# Fitting a nanobody to a DUF371 protein, swap by swap

The surface this nanobody covers is mostly beta strand, a patch of hydrophobic side chains bordered by charged residues, loops and both ends of the chain. It belongs to a DUF371 domain-containing protein from the Asgard group. All structures and binding changes here come from computation, not experiment.

Target sequence: MSMIRVIFSARGHENILSTHKSTMELTKEDYLTTAGTCIVGVRCSIALNDLSEEVLYIATKRATVIELEMRSGNIKEIVIGHGSPGLTYKDSVSMVARTSGYECDRTLMVGADKAAADLSRKFIDRIARSDVEIDCELRFLTGS

Starting nanobody: EVQLVESGGGLVQAGGSLRLSCVASGIDFMRFLAAWYRQPPGNERDWVATIASKRAYYADSVKGRFTVSRDNAKNTLYLQMNSLEPEDTATYYCWDIRRMIWGQGTLVTVSS

The two are predicted to dock like this:
């Protein structure tokens, strides 16, 4: 039985819409237009390739539950998905939660219970402002 | 004190079915994050299935044959096992993922 925690930060942006129906994304980039409907945080302090080899090893197991918690002030959201053998964690810019099973270098988790559109509007309204802090935590949970 | 109790195991012929139950007591079961694992005789525990939020997902070896579900009012997790094979012989455990608590297990034996 084990849990690995990764604590990091992101920032809000005035152009966050959070309306994408199948994905949710955190990015290191500081630029966001309203075309980026999956992005819910910018200037993220990490990307997938900053995660350790131990984290990647666990993330490639379907049994691993992957939780992303995002908090700003008193409001939080939790996105829950799982690992998959095809995850690579090679991307240097973004982390993407996917409600589907699609795997690419940007994929953090598959089978996510929420996409951008599923996040509460109370949370989105808070973070759709420049420089709002978002305190983030990834949790990798296995029953090994 | 939180306890998880599995039941429903037994001896069944290949091709048969069983339904396992896992009842939580002491506090509400974690309604959205629970799993089934199994330990074949002389082997390590293997993951079987997880129910997370409103989604369930399965190990490749059981997909299409096993279904996990829950009854939140009864604090009960179920594992429906169909088309059982001798390779499914194991002690089956339920697991509360966030509390990291295991049940005591229920033995399933599948004879050829």

Numbering runs sequentially along each chain, not by an antibody scheme. Initially, the binder's Ile97 rests on target Val65 and Leu141, while its Asp60 and Arg98 form salt bridges with target Arg62 and Glu67. Each round makes swaps in the baseline, the best nanobody so far.

## Round 1: Ser53Lys, Tyr58Phe, Ile97Gln

What do two CDR2 swaps and a more polar CDR3 do?

Prediction: Binding is computed to be far weaker, so the baseline stays.

The variant cannot be placed reliably. Binder Ser53 originally hydrogen-bonds to target Asp113, while Tyr58 has no stable contact. Losing that bond may hurt, as may putting polar glutamine against target Val65 and Leu141.

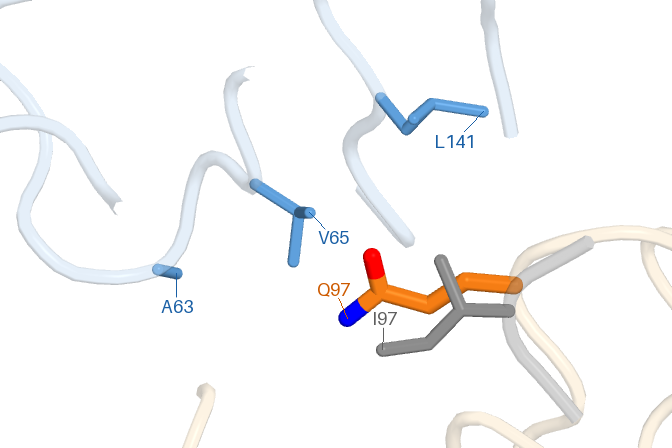
Ile97Gln overlaid on the earlier pose, with the old side chain gray, the new one orange, and target Ala63, Val65 and Leu141 blue. Only one of the repeated predictions is pictured each time, with dashes for its possible hydrogen bonds; the text counts only contacts that most of the models share.

## Round 2: Ser53Thr, Tyr57Val

How do two small, branched residues fare in CDR2?

Prediction: Modelled affinity is higher, and both swaps enter the baseline.

Binder Thr53 trades serine's hydrogen bond for packing against target Ile80 and Asp113. Val57 keeps tyrosine's contact with target His82 and adds Arg62. The binder's Ala52 now meets target Val65, though its Arg55 loses a bond to the target backbone. Closer packing plausibly outweighs the lost bonds.

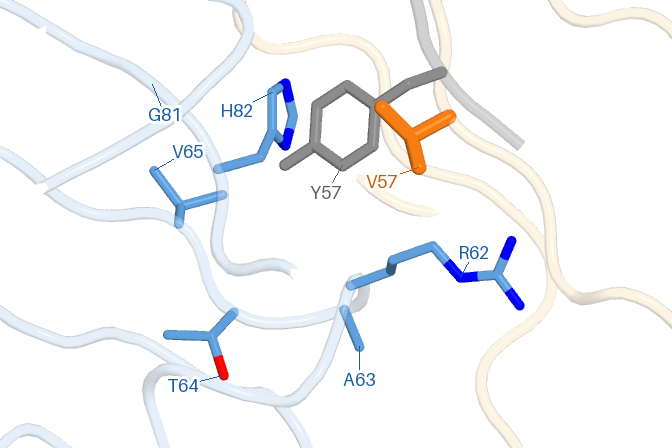
Tyr57Val beside target Arg62, Val65 and His82.

## Round 3: Thr50Ser, Val57Thr, Trp95Thr

What happens with small hydroxyl side chains at these three positions?

Prediction: The combination is computed to be highly unfavorable and is dropped.

No dependable pose emerges. In the baseline, Thr50 and Val57 touch target His82, and CDR3's Trp95 covers target Thr142 and Gly143. Each swap removes nonpolar surface, which may explain the decline.

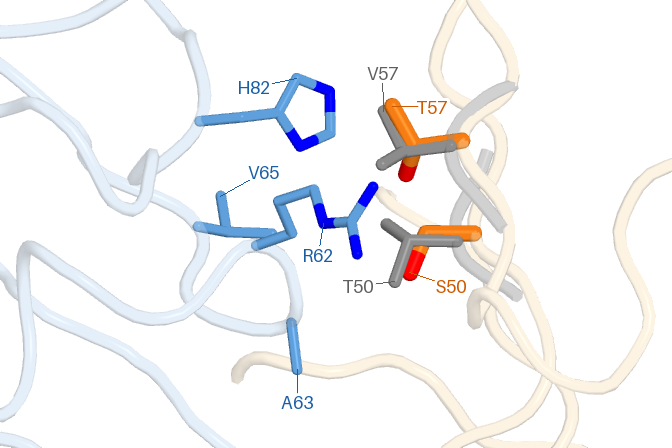
Val57Thr and Thr50Ser overlaid on the earlier pose, near target Arg62, Val65 and His82.

## Round 4: Trp95Phe, Ile97Arg

How does CDR3 respond to a smaller ring and a positive charge?

Prediction: This is expected to be a much weaker binder, so neither swap stays.

The model cannot settle on a placement. Phenylalanine offers less surface to target Thr142 and Gly143, and arginine probably pays to bury its charge against target Val65 and Leu141.

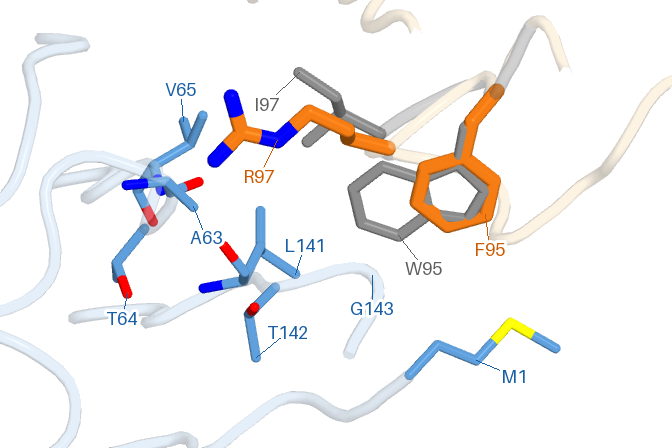
Ile97Arg and Trp95Phe overlaid on the earlier pose, near target Val65, Leu141 and Gly143.

## Round 5: Ala52Met, Tyr58Pro, Trp95Tyr

What comes of methionine and proline in CDR2, with tyrosine in CDR3?

Prediction: Computed affinity is about the same, and the baseline stands.

Binder residue 52 moves its contact from target Val65 to Gly81 and His82, and Pro58's backbone bonds to target Arg62. Tyr95 keeps target Gly143 but loses Thr142, while binder Thr53 and Val57 also lose packing. Gains and losses appear to cancel.

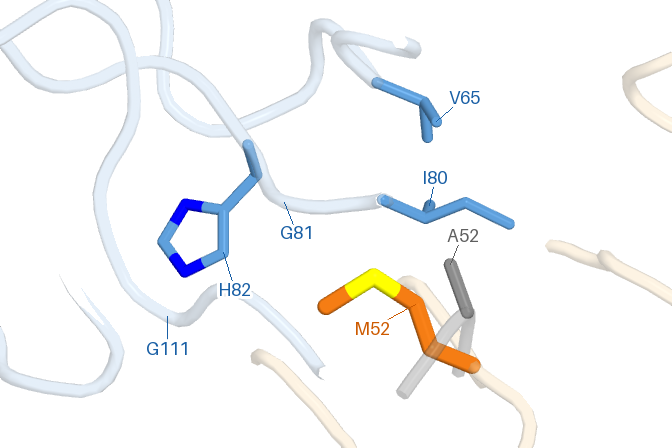
Ala52Met among target Val65, Gly81 and His82.

## Round 6: Met30Ser, Lys54Arg

Does a shorter CDR1 side chain matter, alongside a different cation in CDR2?

Prediction: Modelled binding hardly changes, and neither swap is kept.

Neither position makes lasting contact with the target before or after, which fits the flat result.

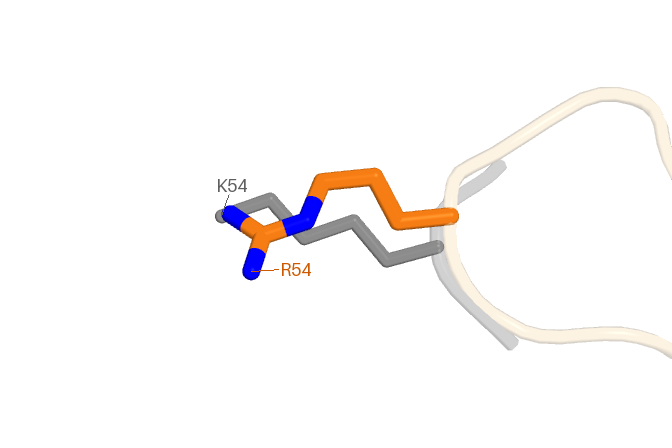
Lys54Arg, with no target residue near enough to draw.

## Round 7: Ala52His, Thr53Leu

What does enlarging two CDR2 neighbors do?

Prediction: By the model, this variant is about as likely to bind as the baseline, which remains.

Binder residue 52 leaves target Val65 for Ile80 and Asp113, hydrogen-bonding to the latter. Leu53 gives up threonine's packing on those same two residues, so contacts seem largely to change hands. New bonds from binder Arg55 to the target backbone bring no evident net gain.

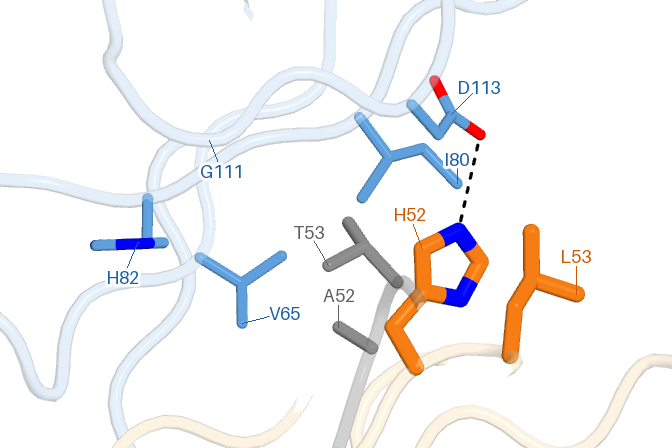
Ala52His and Thr53Leu near target Val65, Ile80 and Asp113.

## Round 8: Thr53Lys, Tyr58Asn

How does a more polar CDR2 fare?

Prediction: Expected affinity is far lower, and the pair is discarded.

The nanobody shifts. Its Lys53 loses target Ile80 and only grazes Asp113, despite their opposite charges. Asn58 gains a backbone bond to target Arg62, but binder Ala52, Val57 and Trp102 each lose a contact, suggesting that the shift costs more than the bond repays.

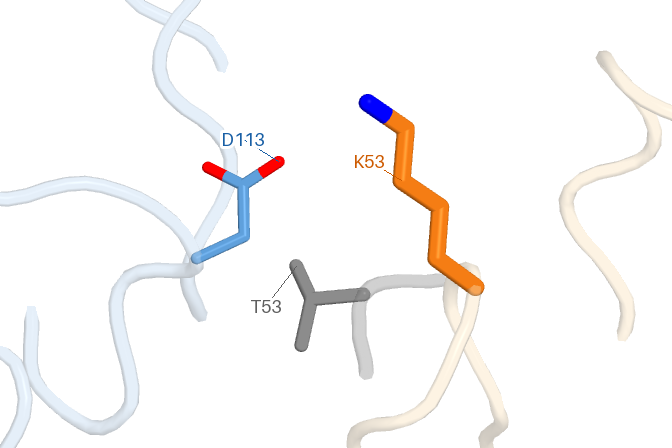
Thr53Lys near target Asp113, with the old binder overlaid on the new pose.

## Round 9: Val57Gln, Ile97Glu

What if an amide and an acid replace two aliphatic residues?

Prediction: The model finds this variant much less likely to bind, so the baseline holds.

Its placement is uncertain. Glutamine may disturb valine's fit against target Arg62 and His82, while glutamate likely finds no partner for its charge on target Val65 and Leu141.

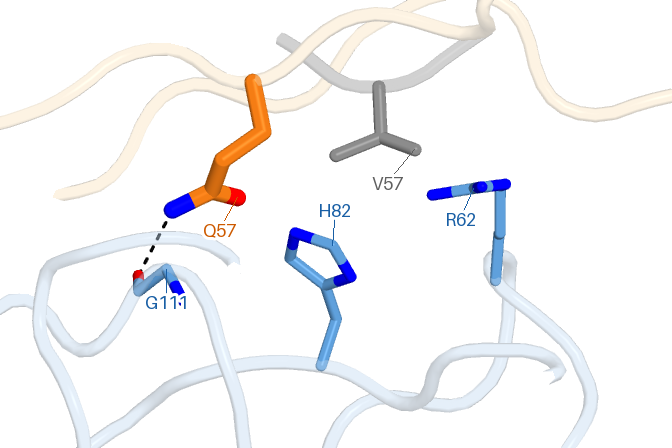
Val57Gln with target Arg62, His82 and Gly111.

## Round 10: Trp95Phe, Arg98Tyr

What do two new aromatic residues do in CDR3?

Prediction: Together they are computed to be strongly unfavorable, and both are left behind.

There is no trustworthy pose to inspect. Tyrosine cannot reproduce arginine's salt bridge to target Glu67, and phenylalanine may cover target Thr142 and Gly143 less fully. Either could contribute.

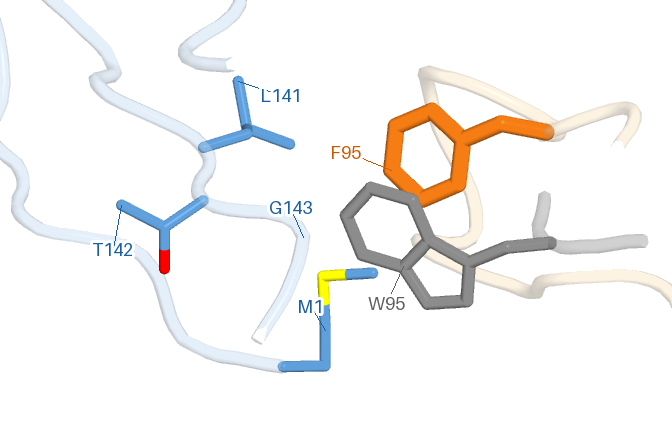
Trp95Phe with target Met1, Leu141, Thr142 and Gly143.

## Round 11: Lys54Arg, Ile97Val

Do two conservative swaps make a difference?

Prediction: A stronger binder is expected, and it becomes the baseline.

Binder Val97, one carbon smaller and still hydrophobic, keeps target Val65 and Leu141. Arg54 reaches target Asp113, which lysine did not, as binder Thr53 lets go of it. Lys54Arg showed no benefit in round 6, hinting that valine or the pairing matters.

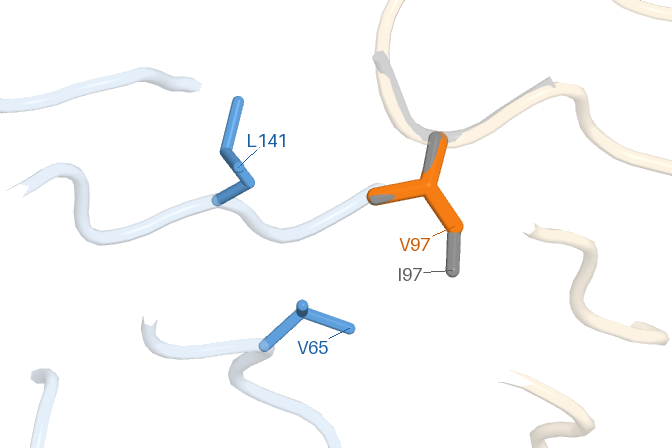
Ile97Val against target Val65 and Leu141.

## Round 12: Tyr58Arg, Arg98Lys

What if CDR2 gains an arginine while CDR3 trades one for lysine?

Prediction: Computed binding is weaker, leaving the baseline in place.

Binder Lys98 keeps the charge but loses the salt bridge to target Glu67, perhaps lacking arginine's reach and broad hydrogen-bonding tip. Arg58 loses tyrosine's faint contact with target Arg62. Binder Leu33 and Arg54 also slip off target Ile80 and Asp113.

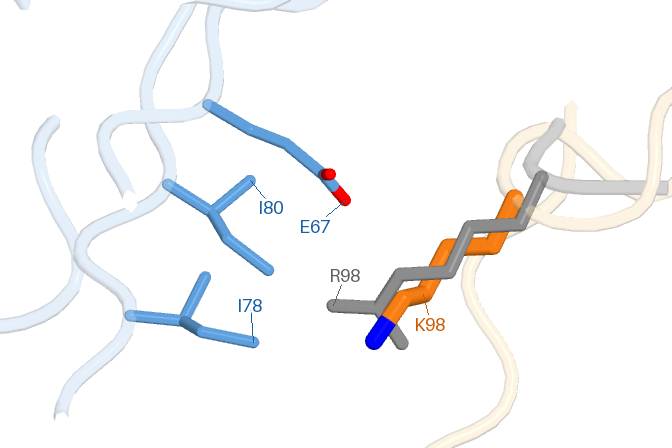
Arg98Lys near target Glu67, Ile78 and Ile80.

## Round 13: Leu33Val, Ala52Phe, Ala56Thr

What follows from trimming CDR1 and adding bulk to CDR2?

Prediction: The trio is computed to be favorable and joins the baseline.

Binder Ala52 has no stable contact by this stage, whereas Phe52 spreads across target Val65, Ile80, Gly81 and His82. Val33 only brushes target Ile80, where leucine packed, and position 56 stays out of contact. The binder's Arg55 gains a bond to target His82 and its Met100 reaches target Leu141, though its Arg54 and Trp95 each lose a contact. The ring's hydrophobic coverage is a likely contributor, but no variant isolates it.

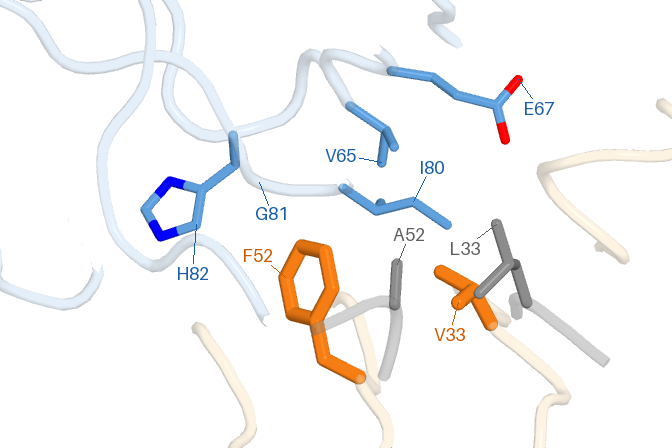
Ala52Phe and Leu33Val with target Val65, Ile80, Gly81 and His82.

## Round 14: Arg31Glu, Phe52Met, Arg55Lys

How does a CDR1 charge reversal combine with two slimmer CDR2 residues?

Prediction: Modelled affinity stays roughly level, and the baseline is retained.

Binder position 31 has no regular partner either way. Met52 keeps the ring's contacts except target Val65. Lys55 trades arginine's bond with target His82 for one with the target's Thr99 backbone. A new bond between binder Thr53 and target Asp113 may help offset the lost packing.

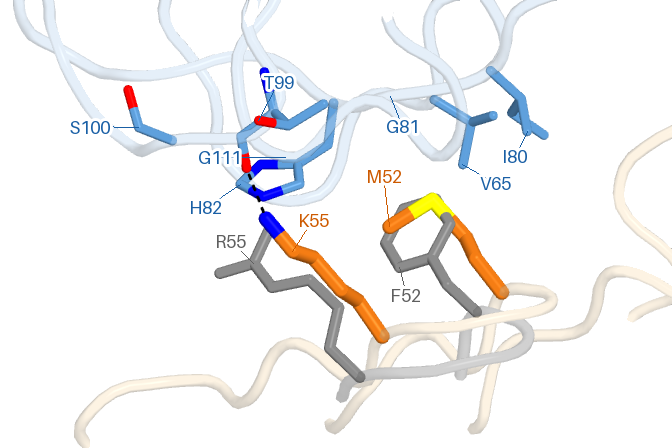
Phe52Met and Arg55Lys near target Val65, Ile80, His82 and Thr99.

## Round 15: Thr50Ser, Tyr58Arg, Trp95Leu

What happens when a threonine shrinks and two aromatics are replaced?

Prediction: Binding is expected to be far weaker, and none of the swaps carries forward.

No reliable complex results. Leucine probably cannot match tryptophan's span over target Leu141, Thr142 and Gly143. Baseline Thr50 only skims target Ala63 and Val65, and Tyr58 bonds to target Arg62 through its backbone, but swapping them could also matter.

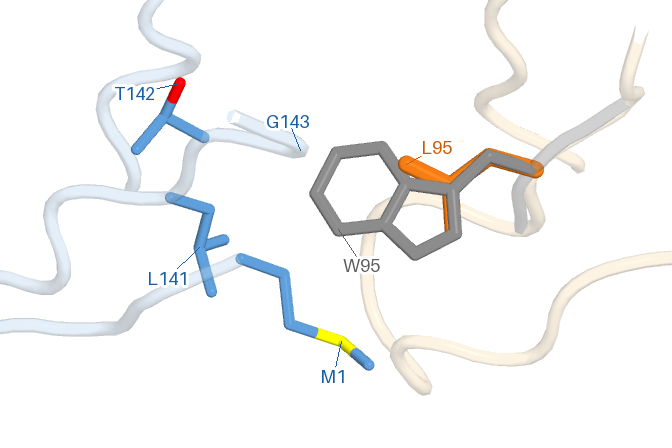
Trp95Leu overlaid on the earlier pose, near target Leu141, Thr142 and Gly143.

## The resulting nanobody

The best design comes from round 13 and carries Leu33Val, Ala52Phe, Ser53Thr, Lys54Arg, Ala56Thr, Tyr57Val and Ile97Val. Its predicted binding is far stronger than the starting nanobody's, and its interface is modelled with confidence.

Final sequence: EVQLVESGGGLVQAGGSLRLSCVASGIDFMRFVAAWYRQPPGNERDWVATIFTRRTVYADSVKGRFTVSRDNAKNTLYLQMNSLEPEDTATYYCWDVRRMIWGQGTLVTVSS

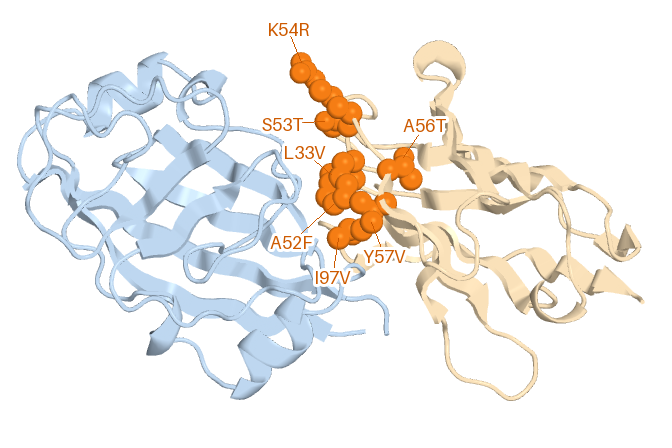
The whole final complex, with the target pale blue, the binder pale orange and side chains that differ from the start as orange spheres.

## What this target wants

The predictions favor a hydrophobic center: valine at binder position 97 on target Val65 and Leu141, phenylalanine or perhaps methionine at 52 over target Ile80 to His82, and valine at 57 against target Arg62 and His82. Binder position 95 seems to need tryptophan, or possibly tyrosine, against the target's C-terminal end.

Around that center, they favor salt bridges from binder Arg98 to target Glu67 and from binder Asp60 to target Arg62. The binder's Trp47 packs against target Arg62 and Ala63, and its Tyr37, Met100 and Trp102 hold the target's chain ends. These four and Asp60 are never swapped, so their importance is inferred from contacts alone.

The predictions argue against polar or charged residues at binder positions 97 and 57, lysine at 53, serine at 50, replacing Arg98, and phenylalanine, leucine or threonine at 95. Each appears only alongside other swaps, so these cautions rest on combinations.